# Side-chain swaps in a minibinder for an HTH hxlR-type domain-containing protein

The target is an HTH hxlR-type domain-containing protein from Actinomycetes.

Target sequence: MAGRGDPVSTPCDPDPAVSADMVSGEDVEDGESDIEVCRQVLQILALIGDKWSVLVIGQLRDRTLRFSEMHRRVVGISQRMLTLTLRQLERDGLVTRTVYPSVPPRVDYALTELGATLLDSVSALAGWAKTHRREINRNRDRYDADHPPRKQASARPARTAGGR

Starting binder sequence: SELLERLSDVHAQILDAVSAVSAFSEAEEGRESREFVRRYADSTDDAEIARLLRRFLDETAGEPGMSSEEMQERLERMARAQ

Predicted starting complex, target first:
């Protein structure tokens, strides 16, 4: 089995039979197991769950940005976190980094062709979230009303009877 | 306010220049940011910015490792105090 296991507990089921359901179609090469492909797919899908990666890729839609422009557009990201995020995206082949030896020097970032294809999938998911966010929030509110935190519920002041 | 906008442009240039050197620690980023500020103050034709940056360098001479975010905050406070 490919050595892609996470030493911390993984949310993926280590049961090979369950993992195989994530792989369908004929893109499996000779010599690959269904489990190896499933782990690779889940690793790639984890990019969608990384807030900073998703926001950075979205800002690069059809444009090239300097570091400072991206830092301004991705509200709340620190300079260090943006640096780390861009390195990870460059390592994955989703972003290109071009250094111009001007005075002062500058660095430009753009999506690769591969990065642009990922953006389509990210955009579809973001669209779904925008459409359903209020319903999801209402459902959460209903659940929380029915399942108050036991320790926090006992710490909350009780509504006083007859008091105003 | 107009000075704060010009400072924002200076900060953007600092970020772009520092990102080009691929610094790996906060101390390296701080030293590169400070060196860039020094070079910018010596080369800019904006006299008000140059004076502000030189005052910043003098007042923070004993504070190595200041991040670019901390530099931006300090420079903005100094600009507002004028």
């Amino acid at each position: 089995m490919a050595g892609r296991g996470d030493p911390v507990s993984t949310p993926c089921d280590p049961d090979p039979a369950v993992s195989a359901d994530m792989v369908s179609g004929e893109d499996v090469e000779d010599g690959e197991s269904d489990i190896e492909v499933c782990r690779q797919v889940l690793q790639i899908l984890a990019l969608i769950g990384d807030k900073w990666s998703v926001l950075v890729i979205g800002q690069l839609r059809d444009r090239t940005l300097r570091f400072s422009e991206m830092h301004r557009r991705v509200v709340g990201i620190s300079q260090r976190m943006l640096t780390l995020t861009l390195r990870q995206l460059e390592r994955d082949g989703l972003v290109t980094r071009t250094v111009y030896p001007s005075v002062p020097p500058r660095v430009d970032y753009a999506l690769t062709e591969l990065g642009a294809t990922l953006l389509d999938s990210v955009s579809a998911l973001a669209g779904w979230a925008k459409t359903h966010r209020r319903e999801i929030n209402r459902n959460r509110d209903r659940y929380d009303a029915d399942h108050p935190p036991r320790k926090q519920a006992s710490a909350r002041p009780a509504r006083t009877a007859g008091g105003r | 306010s107009e000075l704060l906008e010009r400072l924002s442009d200076v900060h953007a240039q600092i970020l772009d220049a520092v990102s080009a050197v691929s610094a790996f620690s906060e101390a390296e980023e701080g030293r590169e940011s400070r060196e860039f500020v020094r070079r910018y103050a010596d080369s800019t034709d904006d006299a008000e910015i140059a004076r502000l940056l030189r005052r910043f360098l003098d007042e923070t001479a004993g504070e190595p490792g200041m991040s670019s975010e901390e530099m931006q905050e300090r420079l903005e406070r100094m600009a507002r105090a004028q």

All structures here are computer models, and the effects on binding are predicted from them rather than measured.

## S19G+F24L+S68D

In the starting binder, S19 in helix 1 rests against target F67 and hydrogen bonds through its backbone to target R97. Loop residue F24 lies against target R87, and the binder's S68, in helix 4, hydrogen bonds to target Q79.

In the model, S19G+F24L+S68D seems unfavorable to binding. No reliable complex emerges, so the new contacts are unknown. Glycine may loosen helix 1, but any of the swaps could be responsible.

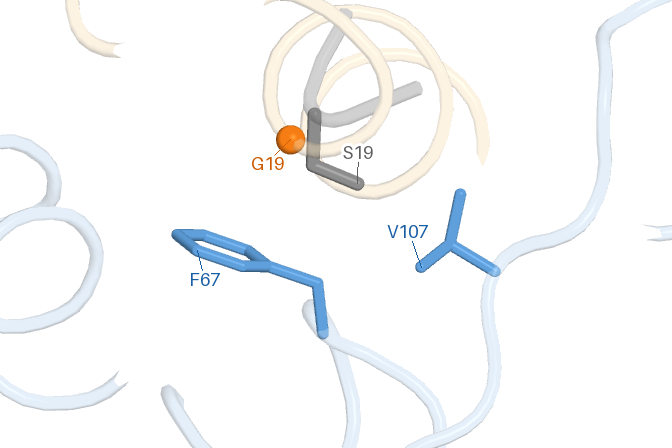
S19G near target F67 and V107, with the old side chain in gray, the new one in orange and the target's residues in blue. Dashes in these pictures mark polar contacts in a single prediction; only those that persist from model to model count as bonds in the text.

## D16A+F36Y

Binder D16, in helix 1, nestles against target R66 and S68, forming a salt bridge with the arginine and hydrogen bonds to the serine's backbone and side chain. Binder F36, in helix 2, touches target P104.

The prediction for D16A+F36Y is a probable impairment, and the binder's placement becomes uncertain. Losing the aspartate's charged group is a plausible cause, though the tyrosine may contribute.

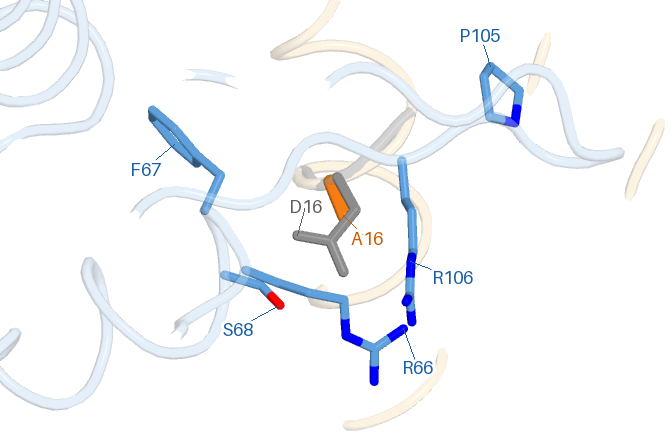
D16A beside target R66, F67 and S68.

## D16Q

This variant changes only binder D16, the partner of target R66 and S68, to glutamine.

If D16Q is applied, binding is expected to go down. The model finds no convincing way to seat the binder. Glutamine can still hydrogen bond, but it is longer and neutral, which suggests that polarity alone is not enough here.

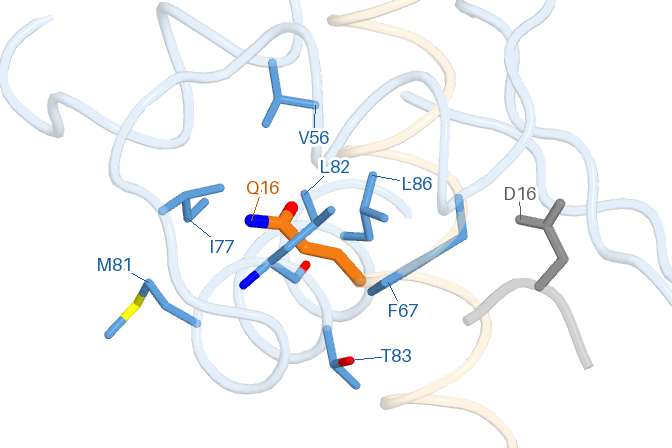
D16Q overlaid on the parent's pose, with target residues including F67, I77 and L82.

## L15P+F24D

Binder L15, in helix 1, sits among target F67, S68, H71 and Q79, while binder F24 leans on target R87.

Placed in the parent sequence, L15P+F24D appears to work against predicted binding, and no dependable interface results. Proline lacks the backbone NH that a helix needs, so it may distort helix 1 as well as give up leucine's packing. Its effect cannot be separated from that of F24D.

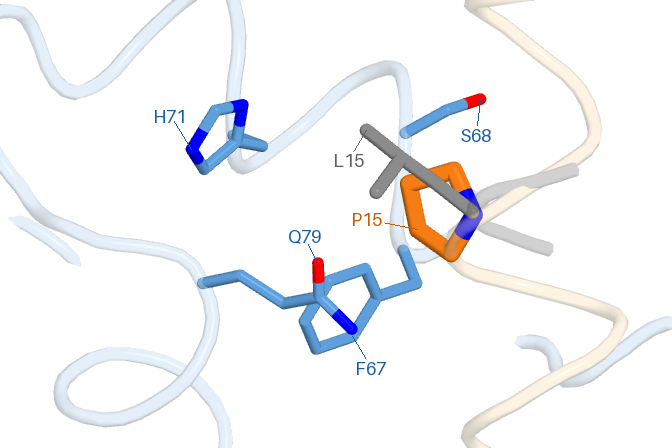
L15P among target F67, S68, H71 and Q79.

## E69L

Binder E69, in helix 4, hydrogen bonds to the backbone of target Q79.

On this target, E69L is computed to be a probable setback, with the complex left unresolved. Leucine's side chain cannot accept a hydrogen bond, which may cost helix 4 an anchor.

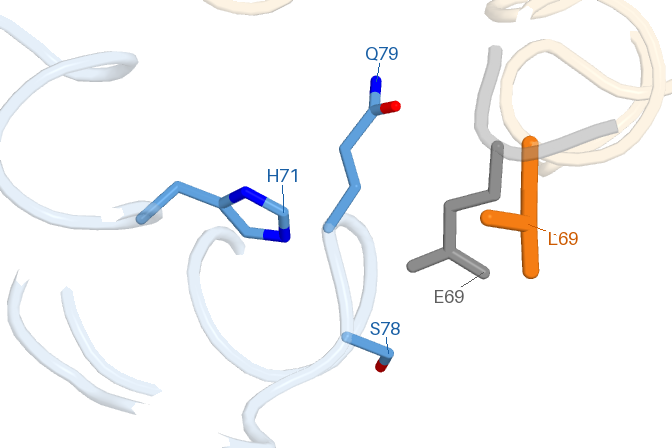
E69L near target H71, S78 and Q79.

## A12D+E69D

Binder A12, in helix 1, only grazes target S68. It becomes aspartate, as does binder E69, the residue bonded to the backbone of target Q79.

With A12D+E69D applied, binding is predicted to go up, and this becomes the parent sequence. D12 settles against target S68 and forms a salt bridge with target R72. D69 keeps the backbone hydrogen bond and also presses against target Q79. Binder A17 and F36 lose their contacts with target P105 and P104, respectively. The new charge pair and the shorter acid's fit may outweigh those losses, though neither swap is tested alone.

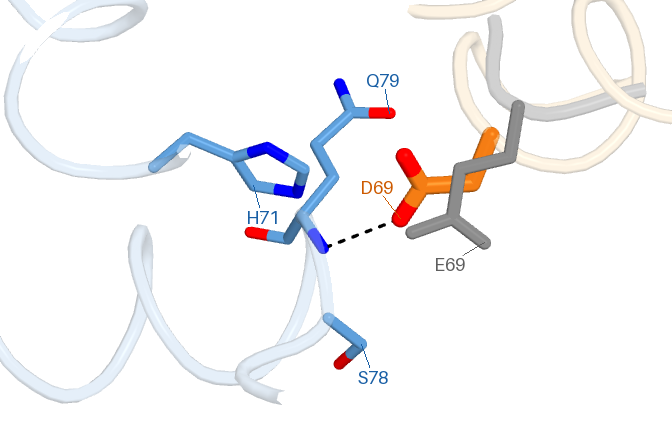
E69D near target H71, S78 and Q79.

## D12I+V21S

Binder D12 now engages target S68 and R72. Farther along helix 1, V21 just brushes target R97.

It seems that D12I+V21S is unfavorable to modelled binding, and its contacts cannot be read with confidence. Isoleucine cannot pair with the arginine's charge, a reasonable explanation, although V21S may share the blame.

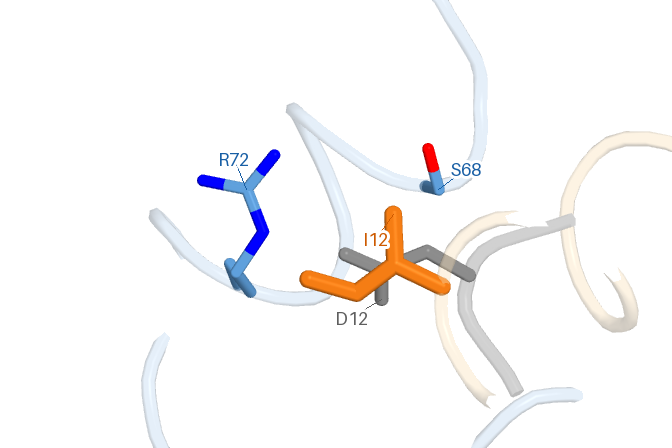
D12I beside target S68 and R72.

## D69L

Binder D69 lies against target Q79 and hydrogen bonds to its backbone.

The forecast for D69L is a probable impairment, with no trustworthy bound arrangement. Leucine has now fallen behind both glutamate and aspartate, pointing to a need for a hydrogen bond acceptor here.

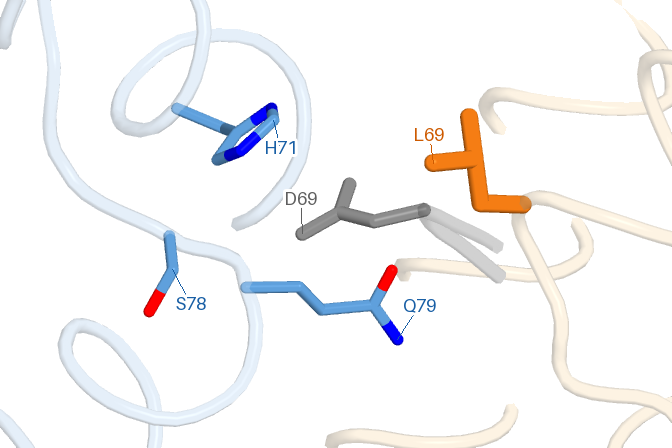
D69L alongside target H71, S78 and Q79.

## D16Y

Binder D16 still holds its salt bridge to target R66 and its hydrogen bonds to target S68. Here it becomes tyrosine.

If D16Y goes into the binder, predicted binding drops sharply. The model cannot settle on a complex. A bulky, neutral ring is probably a poor substitute for a compact acid in this polar network.

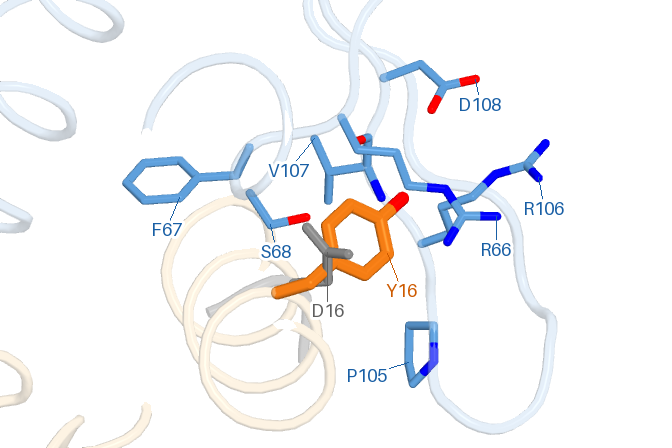
D16Y with target residues including R66, S68 and P105.

## D12A+A20D

This variant returns binder D12, which contacts target S68 and R72, to alanine. It also puts aspartate at A20, a helix 1 residue resting on target P105.

In the parent sequence, D12A+A20D looks strongly unfavorable to computed binding, and no clear interface is found. Alanine cannot keep the salt bridge to target R72, and aspartate may be too large or too polar beside the proline. Either or both could matter.

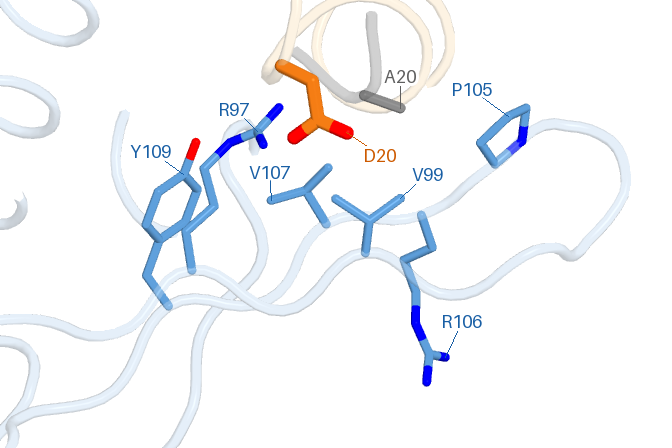
A20D near target R97, P105 and V107.

## A20G

Here binder A20, the neighbor of target P105, loses its methyl group.

A20G is a probable loss for predicted binding, and the binder's position is poorly defined. Glycine offers less packing surface and favors helices less than alanine does, so even this small side chain seems to be useful.

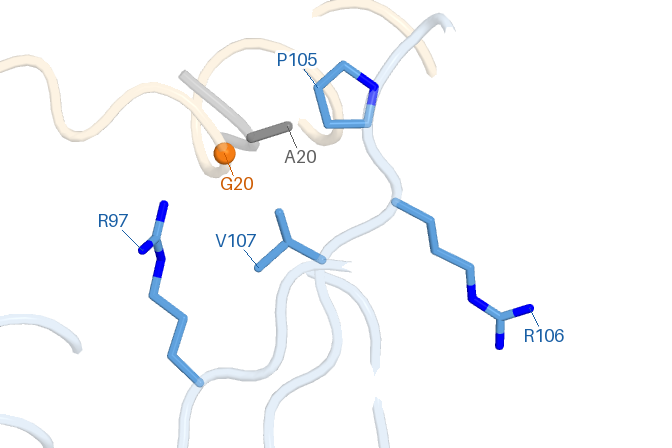
A20G beside target R97, P105, R106 and V107.

## S19A

Binder S19 touches target F67, and its backbone hydrogen bonds to target R97. Alanine removes only its hydroxyl.

If S19A is applied, binding is expected to rise substantially, and the swap joins the parent sequence. A19 keeps both interactions, while binder E29 loses a hydrogen bond to target Q79, so the contacts do not explain the gain. Alanine may stabilize helix 1 and suit the nonpolar ring of target F67 better than serine does.

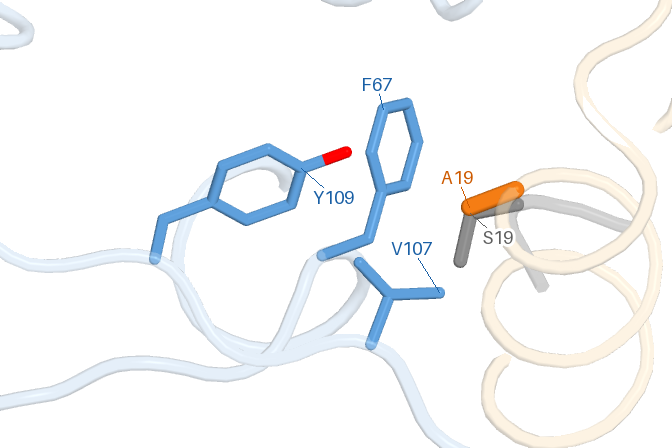
S19A near target F67, V107 and Y109.

## A20F

Next door, binder A20 trades the methyl that meets target P105 for a large aromatic side chain.

A20F seems highly unfavorable to binding in the model, which offers no credible placement. The ring probably lacks room. Together with the glycine result, this suggests a space about the size of alanine.

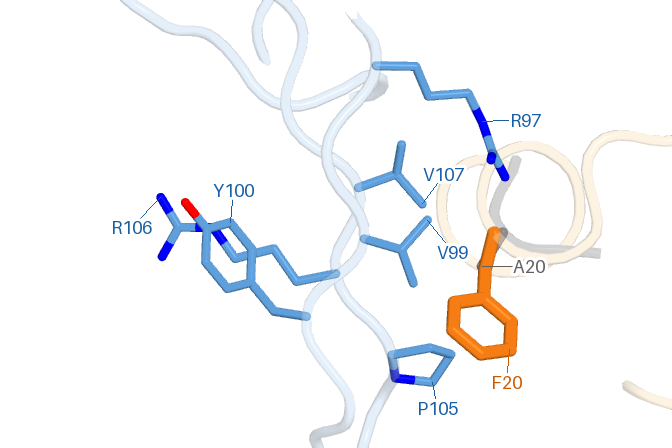
A20F among target R97, V99, Y100 and P105.

## H11R+F24T+S68V

Binder H11, in helix 1, makes only glancing contact with target H71, as binder F24 now does with target R80 and R87. The binder's S68 hydrogen bonds to target Q79 through both backbone and side chain.

The prediction for H11R+F24T+S68V is a probable improvement, and all three swaps are carried forward. R11 has no lasting partner, T24 skims target R87, and V68 lies against target Q79 without the hydrogen bonds. Binder E29 regains its hydrogen bond to target Q79, while binder D69 gains packing against target S78 and Q79 and loses a hydrogen bond to target H71. A snugger fit around Q79 may explain the result, but no single swap can be credited.

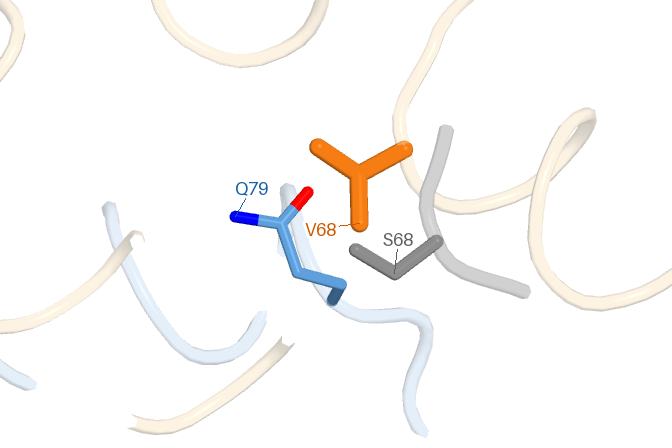
Binder S68V beside target Q79.

## Q13L+L15M+D16L

These swaps all fall in binder helix 1. Q13 touches target P104, L15 fits among target F67, S68, H71 and Q79, and D16 bonds to target R66 and S68.

With Q13L+L15M+D16L applied, binding is predicted to fall steeply, leaving no reliable complex to inspect. Losing D16 is a likely cause, given its other replacements, though the accompanying swaps may add to the damage.

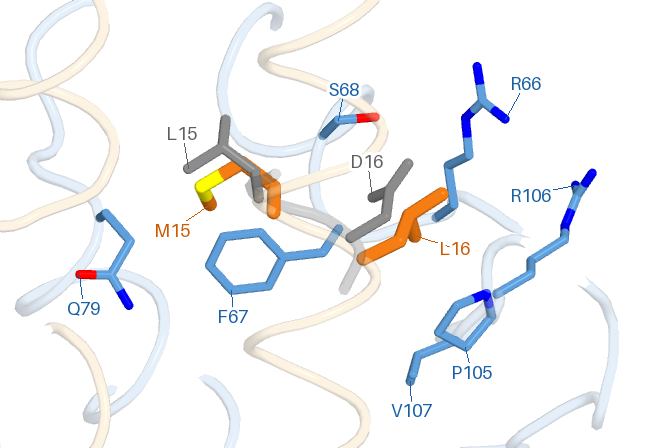
D16L and L15M near target R66, F67, S68 and Q79.

## What the predictions favor

The best design overall carries H11R+A12D+S19A+F24T+S68V+E69D. Its predicted binding is far better than the starting binder's, and its interface is modelled with confidence.

Final binder sequence: SELLERLSDVRDQILDAVAAVSATSEAEEGRESREFVRRYADSTDDAEIARLLRRFLDETAGEPGMSVDEMQERLERMARAQ

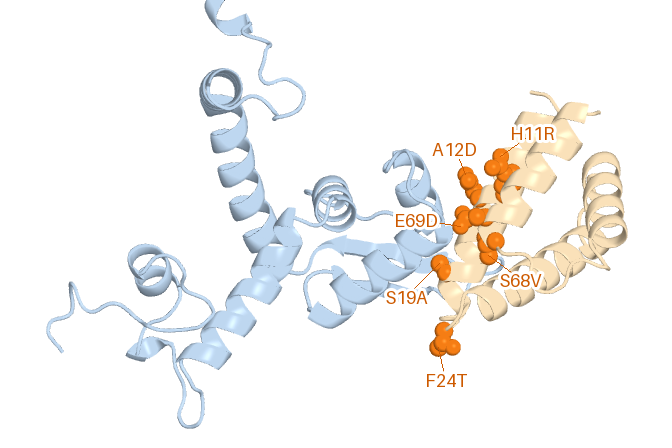
The final complex, with the target in pale blue, the binder in pale orange and the side chains that differ from the start as orange spheres.

The predictions favor acidic binder residues facing the target's arginines and backbone. D16 has the clearest support: it pairs with target R66 and S68, and every variant replacing it fares worse. Binder D12 forms a salt bridge with target R72, and D69 hydrogen bonds to the backbone of target Q79 and R80. Binder E29, never swapped, adds a salt bridge to target R80.

Nonpolar contacts appear to depend on size. Alanine is preferred at binder position 19, against target F67 and V107, and at position 20, against target P105. Both also hydrogen bond to target R97 through their backbones. Binder L15 and V68 supply larger hydrophobic side chains near target Q79, although those positions are only varied alongside others.

The predictions argue against neutral replacements for binder D16, leucine at position 69, and glycine or a bulky ring at position 20. More tentatively, they discourage removing the acid at position 12 or putting proline or glycine elsewhere on the binding face of helix 1.